User: How does this nanobody sit on its target, an acylphosphatase from Cognatishimia?

Target: MSLSVEARVTGRVQGVAYRNWTRSRARALGLTGWVRNDVSGAVIAHLEGDKKTVHQMVEELWSGPGAASVRDVQHRAISQDHTSTHFEIID

Starting design: QVQLQESGGGLVQAGGSLRLSCTTSGFTSNFLAMSWFRQAPGEEREFVGAILWRIGYTDYADSVEGRFTISRDNAKNTFYLQMNSLKTEDTAVYYCARNDQPGTLWIRSRDGLVWGQGTQVTVSS

Here is the predicted structure of the unmutated complex.
């Protein structure tokens, strides 16, 4: 069963290799979508794939790379957008 | 050191209910999920259900969905399997398991987990 999620990660999450970690981990889990820095200081991710795997990725966003300090992860289901065929960092 | 202790198993009539408990200790930053598996004689361990630690997402095997519910009590470091509408096919040794390997394991994986000793559930007709 497929699911698409938008996640918003707050804390000390920019400038700490968070987006690189997110791309690497999402690719390892077989997810598609993207991750970007937001002007608010948050990191925004769109995650699409198997429902269980998407939820596992959201859980792992709470950990992130060792240099990150995650304060909160909010997520919501979104409409699937089949324009992504792999997982990329975007600006 | 991670430790797991199941309790609550026993004999119950078909259509009845039973609540299993699993108490754990030794929390780490790697703590990802708790799960229940079961094993009938001559079978492989079968996934029953799991809960992700932080976000509370629950996942259940098709054979138990709608009948079994996983919950947790953070103050007691305990998570539960509430089993309702039990069938004779639910007879098995039930194991709680702990996943401390984010980035490596999947929510339903049975490899690389820390296992409890198991508790017997017997459903009589």
């Amino acid at each position: 069963m497929s699911l698409s999620v938008e996640a918003r990660v707050t804390g000390r999450v920019q400038g700490v290799a968070y987006r690189n970690w997110t791309r690497s981990r999402a690719r390892a889990l077989g997810l598609t979508g993207w991750v970007r820095n937001d002007v608010s200081g948050a990191v925004i991710a769109h995650l699409e794939g198997d429902k269980k795997t998407v939820h596992q990725m959201v859980e792992e966003l709470w950990s992130g790379p060792g240099a990150a300090s995650v304060r909160d992860v909010q997520h919501r289901a979104i409409s699937q957008d089949h324009t992504s065929t792999h997982f990329e960092i975007i600006d | 050191q991670v430790q797991l202790q199941e309790s609550g198993g026993g004999l119950v009539q078909a259509g009845g209910s039973l609540r299993l408990s699993c108490t754990t200790s030794g929390f780490t930053s790697n703590f990802l999920a708790m799960s229940w598996f079961r094993q009938a004689p001559g079978e492989e361990r079968e996934f029953v259900g799991a809960i992700l630690w932080r976000i509370g997402y629950t996942d259940y095997a098709d054979s138990v969905e709608g009948r079994f519910t996983i919950s947790r009590d953070n103050a007691k470091n305990t998570f539960y399997l509430q089993m309702n509408s039990l069938k004779t096919e639910d007879t098995a040794v039930y194991y709680c398991a702990r996943n401390d390997q984010p980035g490596t394991l999947w929510i339903r994986s049975r490899d690389g987990l820390v296992w409890g000793q198991g508790t017997q559930v017997t459903v009589s007709s």

Reply: All structures and binding effects here are computed, not measured. Numbering runs sequentially along each chain, without an antibody scheme.

The nanobody lies against a helical face. In CDR2, L52, R54, I55, Y57 and D59 cover the target's K52, H55, V58, E59 and W62, while CDR1's L32 also touches E59. CDR3 makes backbone hydrogen bonds to target R25, Q56 and E60.

User: What happens with R54N and I107L?

Reply: R54 rests on target E59 and W62, and I107 on target K52; their backbones bond to E59 and Q56, respectively. Predicted binding is much weaker, with no reliable pose. Short, polar asparagine may cover W62 poorly, though neither swap is isolated.

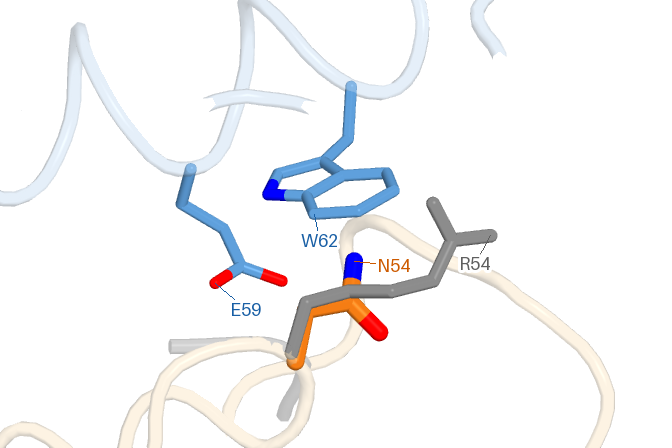
R54N overlaid on the earlier pose near target E59 and W62, with the old side chain gray, the new orange and target residues blue. Throughout, dashed lines are the polar contacts of just the one model drawn; some don't hold up in repeat predictions, and the text doesn't count them.

User: And S29F with I55F?

Reply: S29 grazes target S63, while I55 sits against target H55 and V58, its backbone bonding to E59. This design is expected to be a weaker binder. Its placement is uncertain, but phenylalanine may be too bulky at 55.

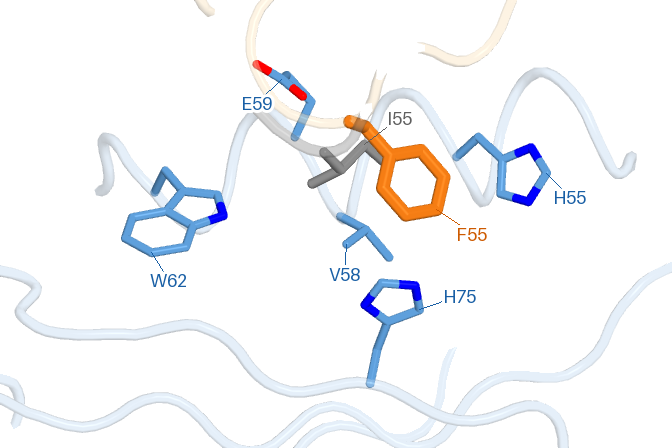
I55F beside target H55, V58, E59, W62 and H75.

User: What about L52K and W106F?

Reply: L52 contacts target H55 and E59; W106 contacts target L29 and T53. Predicted binding is greatly reduced, and no dependable pose emerges. Burying a charge in leucine's place is one possible cause.

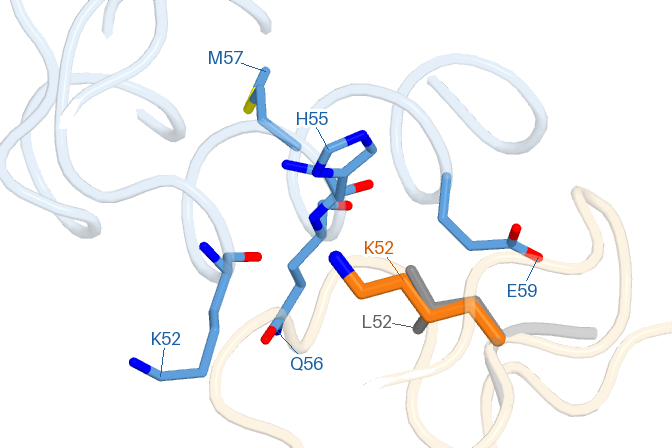
L52K overlaid on the earlier pose near target K52, H55, Q56, M57 and E59.

User: And I55V?

Reply: I55 lies against target H55 and V58. The swap is predicted to strengthen binding greatly, making this design the current lead. Valine keeps those contacts and the backbone bond, and also nestles against target E59. Being one carbon smaller, it probably lets the loop fit the helix better.

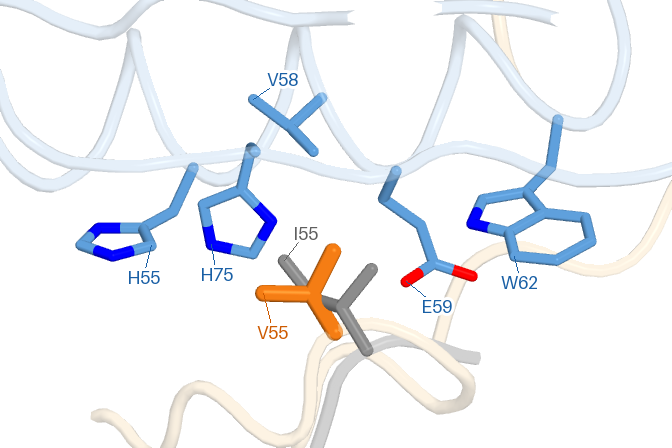
I55V beside target H55, V58, E59, W62 and H75.

User: What do W53K and R54M do to that lead?

Reply: W53 only brushes target E59, with which R54 now forms a salt bridge. Predicted binding is essentially unchanged, so the lead stays. Methionine keeps the backbone bond and the packing against target E59 and W62, suggesting these matter more than charge.

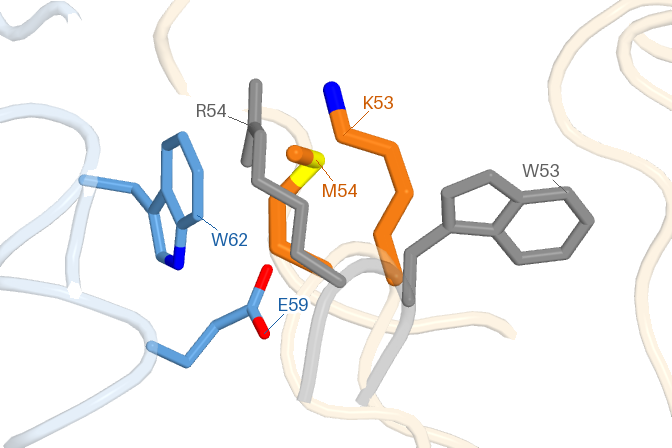
R54M and W53K beside target E59 and W62.

User: How about W53G and G103V?

Reply: W53 skims target E59, and G103's backbone bonds to target R25 and E60. The design is predicted to bind far more weakly. The E60 bond disappears, along with binder P102's packing and R54's salt bridge. A side chain at 103 may distort the loop, though glycine at 53 could also loosen CDR2.

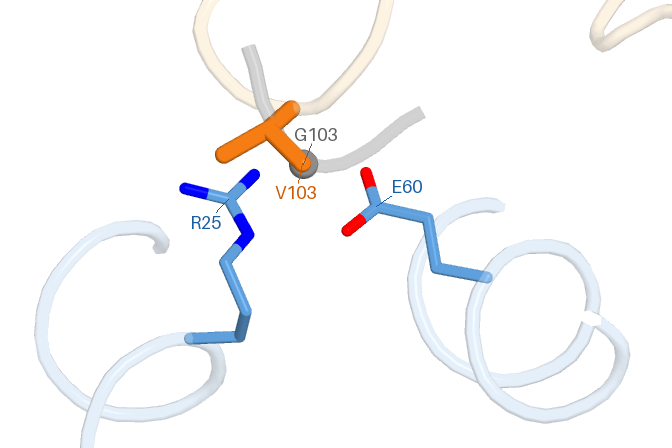
G103V beside target R25 and E60.

User: And R54P with G103D?

Reply: Both original backbones make hydrogen bonds, R54 to target E59 and G103 to target R25 and E60. Predicted binding is much weaker, without a trustworthy pose. Proline cannot donate a backbone hydrogen bond, and aspartate may repel E60; either could contribute.

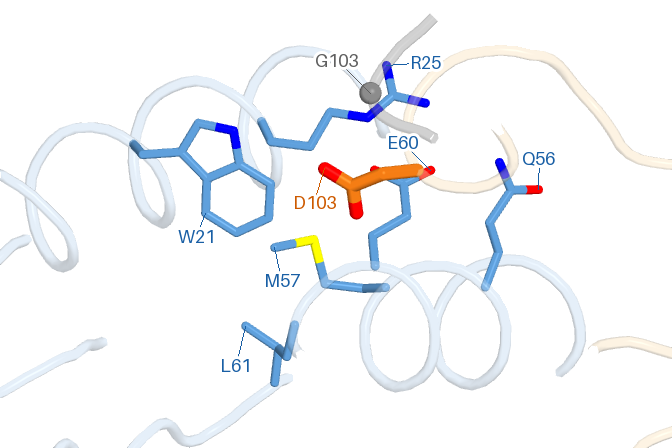
G103D overlaid on the earlier pose near target W21, R25, Q56 and E60.

User: What about L52H and R108Q?

Reply: L52 lies across target H55, Q56 and E59, and R108 sits near the similarly positive target K52. The pair is predicted to weaken binding sharply. Histidine keeps leucine's neighbours and glutamine touches K52, but binder Y57 shifts from target K51 and K52 toward V58 and H75. The polar ring may be unsettling CDR2's fit.

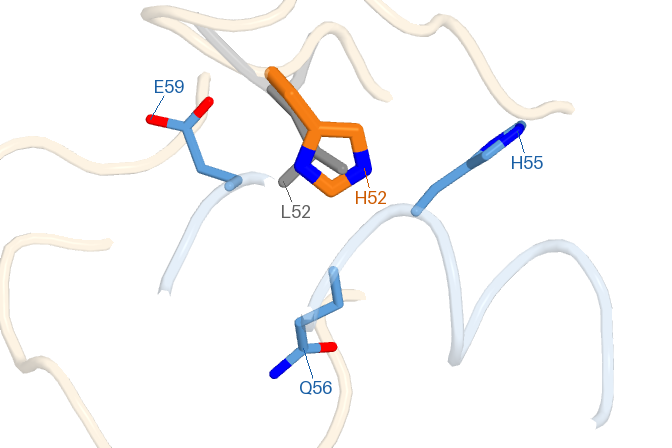
L52H beside target H55, Q56 and E59.

User: And G103L with R108N?

Reply: G103 bonds to target R25 and E60, while R108 neighbours target K52. This is expected to be a far weaker binder. Leucine keeps only the R25 bond, and asparagine finds no lasting contact. As with valine, the loop may lack room for a side chain at 103.

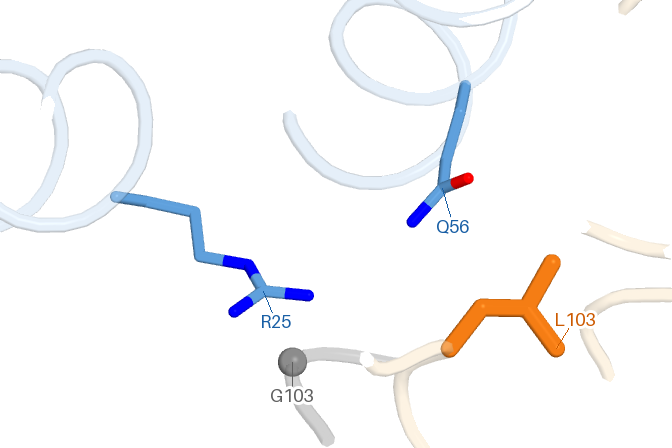
G103L near target R25 and Q56, with the old binder overlaid on the new pose.

User: How do R54V and R108W fare?

Reply: R54 pairs with target E59 and leans on W62; R108 is near target K52. Predicted binding is reduced. Valine retains the packing and backbone bond, and tryptophan meets K52. The salt bridge and binder P102's contact go, but the methionine design loses those too, so the contacts leave this unexplained.

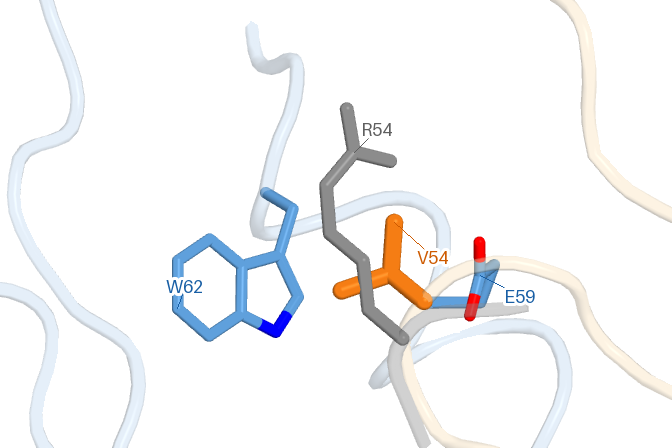
R54V beside target E59 and W62.

User: What about W53N and L105D?

Reply: Both old residues make only glancing contact, W53 with target E59 and L105 with target R25 and Q56. Predicted binding is stronger, and both swaps join I55V in the current lead. D105 forms a salt bridge with target K52, and binder W106 gains a hydrogen bond to target E60, although R54's bridge and some packing go. The new charge pair plausibly helps, but neither swap is tested alone.

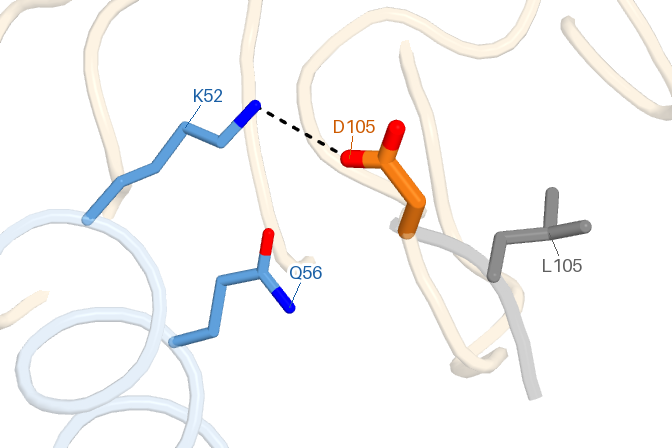
L105D near target K52 and Q56, with the old binder overlaid on the new pose.

User: And T104G with I107L?

Reply: T104 grazes target A28, L29 and Q56; I107 presses on target K52 and Q56. Predicted binding is about the same, and neither swap is kept. Leucine holds only Q56 and glycine stays peripheral, while new packing by binder D59 and P102 may compensate.

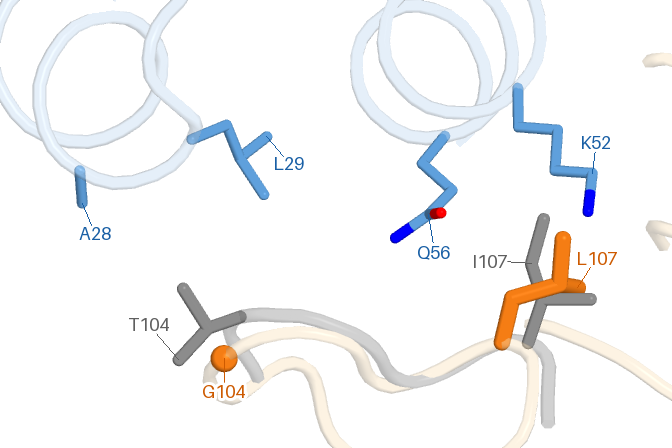
I107L and T104G beside target A28, L29, K52 and Q56.

User: How about W106I with I107L?

Reply: W106 lies against target Q56 and E59 and bonds to E60; I107 touches target K52 and Q56. This design is predicted to bind more tightly and becomes the current lead. I106 packs against Q56, and its backbone and G103's both bond to it. Target K52 touches L107 and gains a salt bridge from binder D59. A smaller hydrophobic residue at 106 may let CDR3 settle closer, though the swaps could act together.

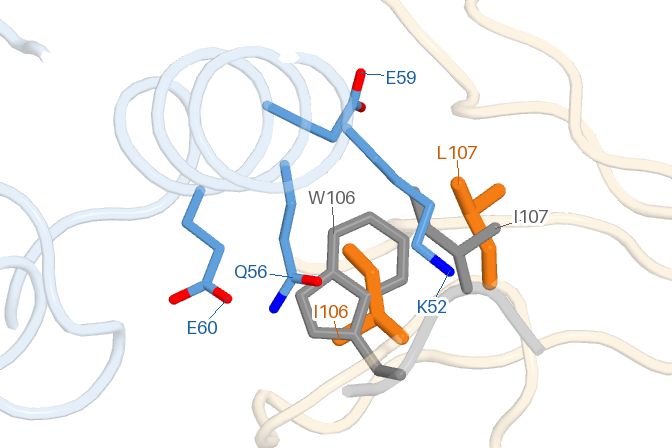
W106I and I107L beside target K52, Q56, E59 and E60.

User: And D105Y?

Reply: D105 pairs with target K52. The swap is predicted to weaken binding. Tyrosine merely brushes target K52, T53 and Q56, so the lost charge pair is the likely cause.

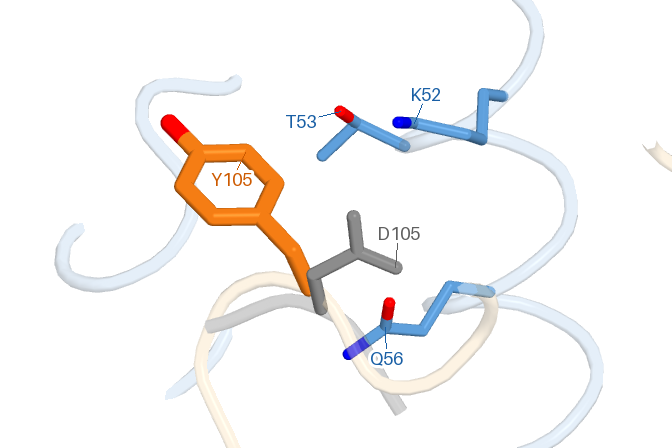
D105Y beside target K52, T53 and Q56.

User: What do S29I and I106T do?

Reply: S29 has no stable target contact, whereas I106 packs against and bonds to target Q56. Predicted binding is far weaker, and the pose is unresolved. Threonine may be too small and polar at 106, although S29I could contribute.

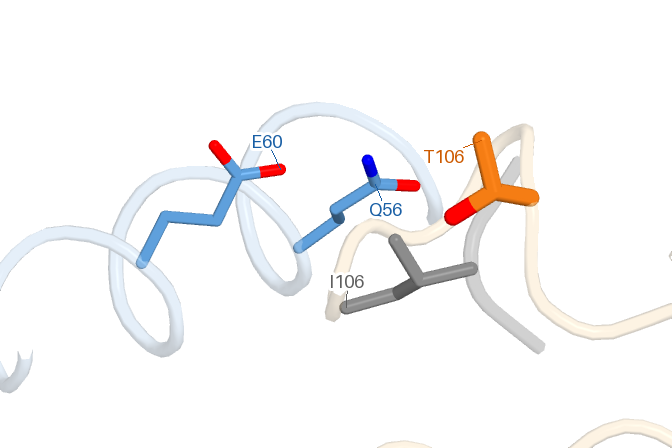
I106T overlaid on the earlier pose near target Q56 and E60.

User: What about L32I and N53H?

Reply: Both old residues lightly touch target E59, and L32 also grazes E60. The design is expected to be a weaker binder. Both replacements still skim E59, so the contacts offer little explanation.

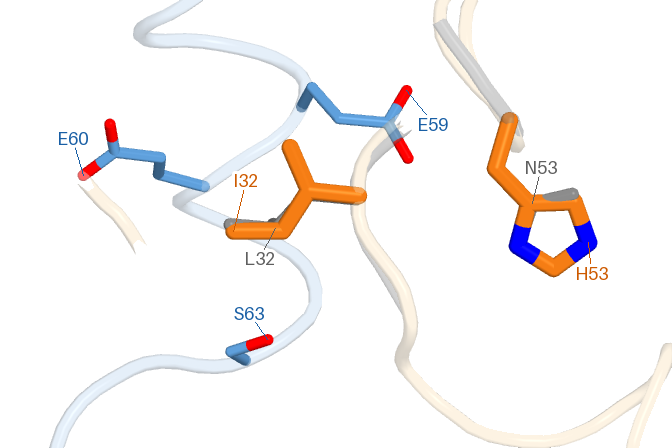
L32I and N53H beside target E59, E60 and S63.

User: And N53K with R54I?

Reply: N53 brushes target E59; R54 bonds to it through the backbone and rests on it and target W62. Predicted binding is about level, leaving the lead in place. Both replacements preserve those contacts, again suggesting that 54 needs no charge.

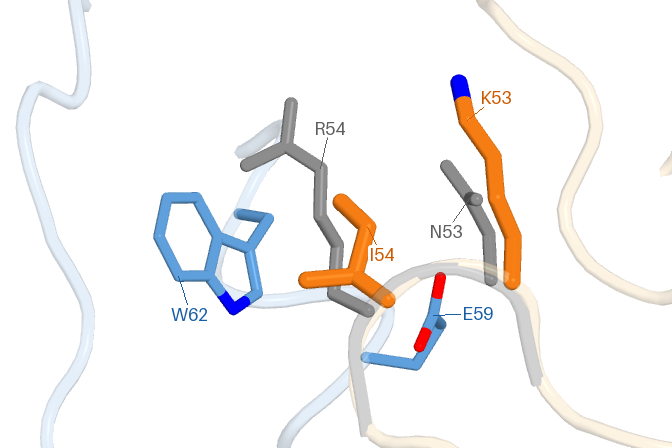
R54I and N53K beside target E59 and W62.

User: Which design comes out best overall?

Reply: The one carrying W53N, I55V, L105D, W106I and I107L. Its interface is confidently modelled, and it is predicted to bind much more tightly than the start.

Final design: QVQLQESGGGLVQAGGSLRLSCTTSGFTSNFLAMSWFRQAPGEEREFVGAILNRVGYTDYADSVEGRFTISRDNAKNTFYLQMNSLKTEDTAVYYCARNDQPGTDILRSRDGLVWGQGTQVTVSS

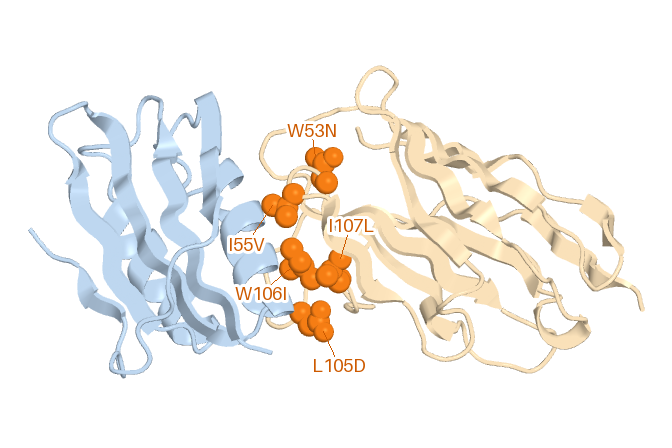
The final complex, with the target pale blue, the binder pale orange and changed side chains as orange spheres.

User: So what does this target want from a binder?

Reply: In CDR2, the predictions favor compact hydrophobic residues, L52 and V55, against target H55, V58 and E59, with binder Y57 alongside. Position 54 needs its backbone bond to E59 and a side chain that covers target W62; arginine, methionine and isoleucine all appear to serve.

In CDR3, they favor glycine at 103 and aliphatic residues at 106 and 107, with backbone bonds to target R25 and Q56. Acidic binder residues at 59 and 105 suit target K52.

They disfavor an aromatic ring at 55, polar residues at 52 or 106, asparagine or proline at 54, and side chains at 103, though these cautions all rest on paired swaps.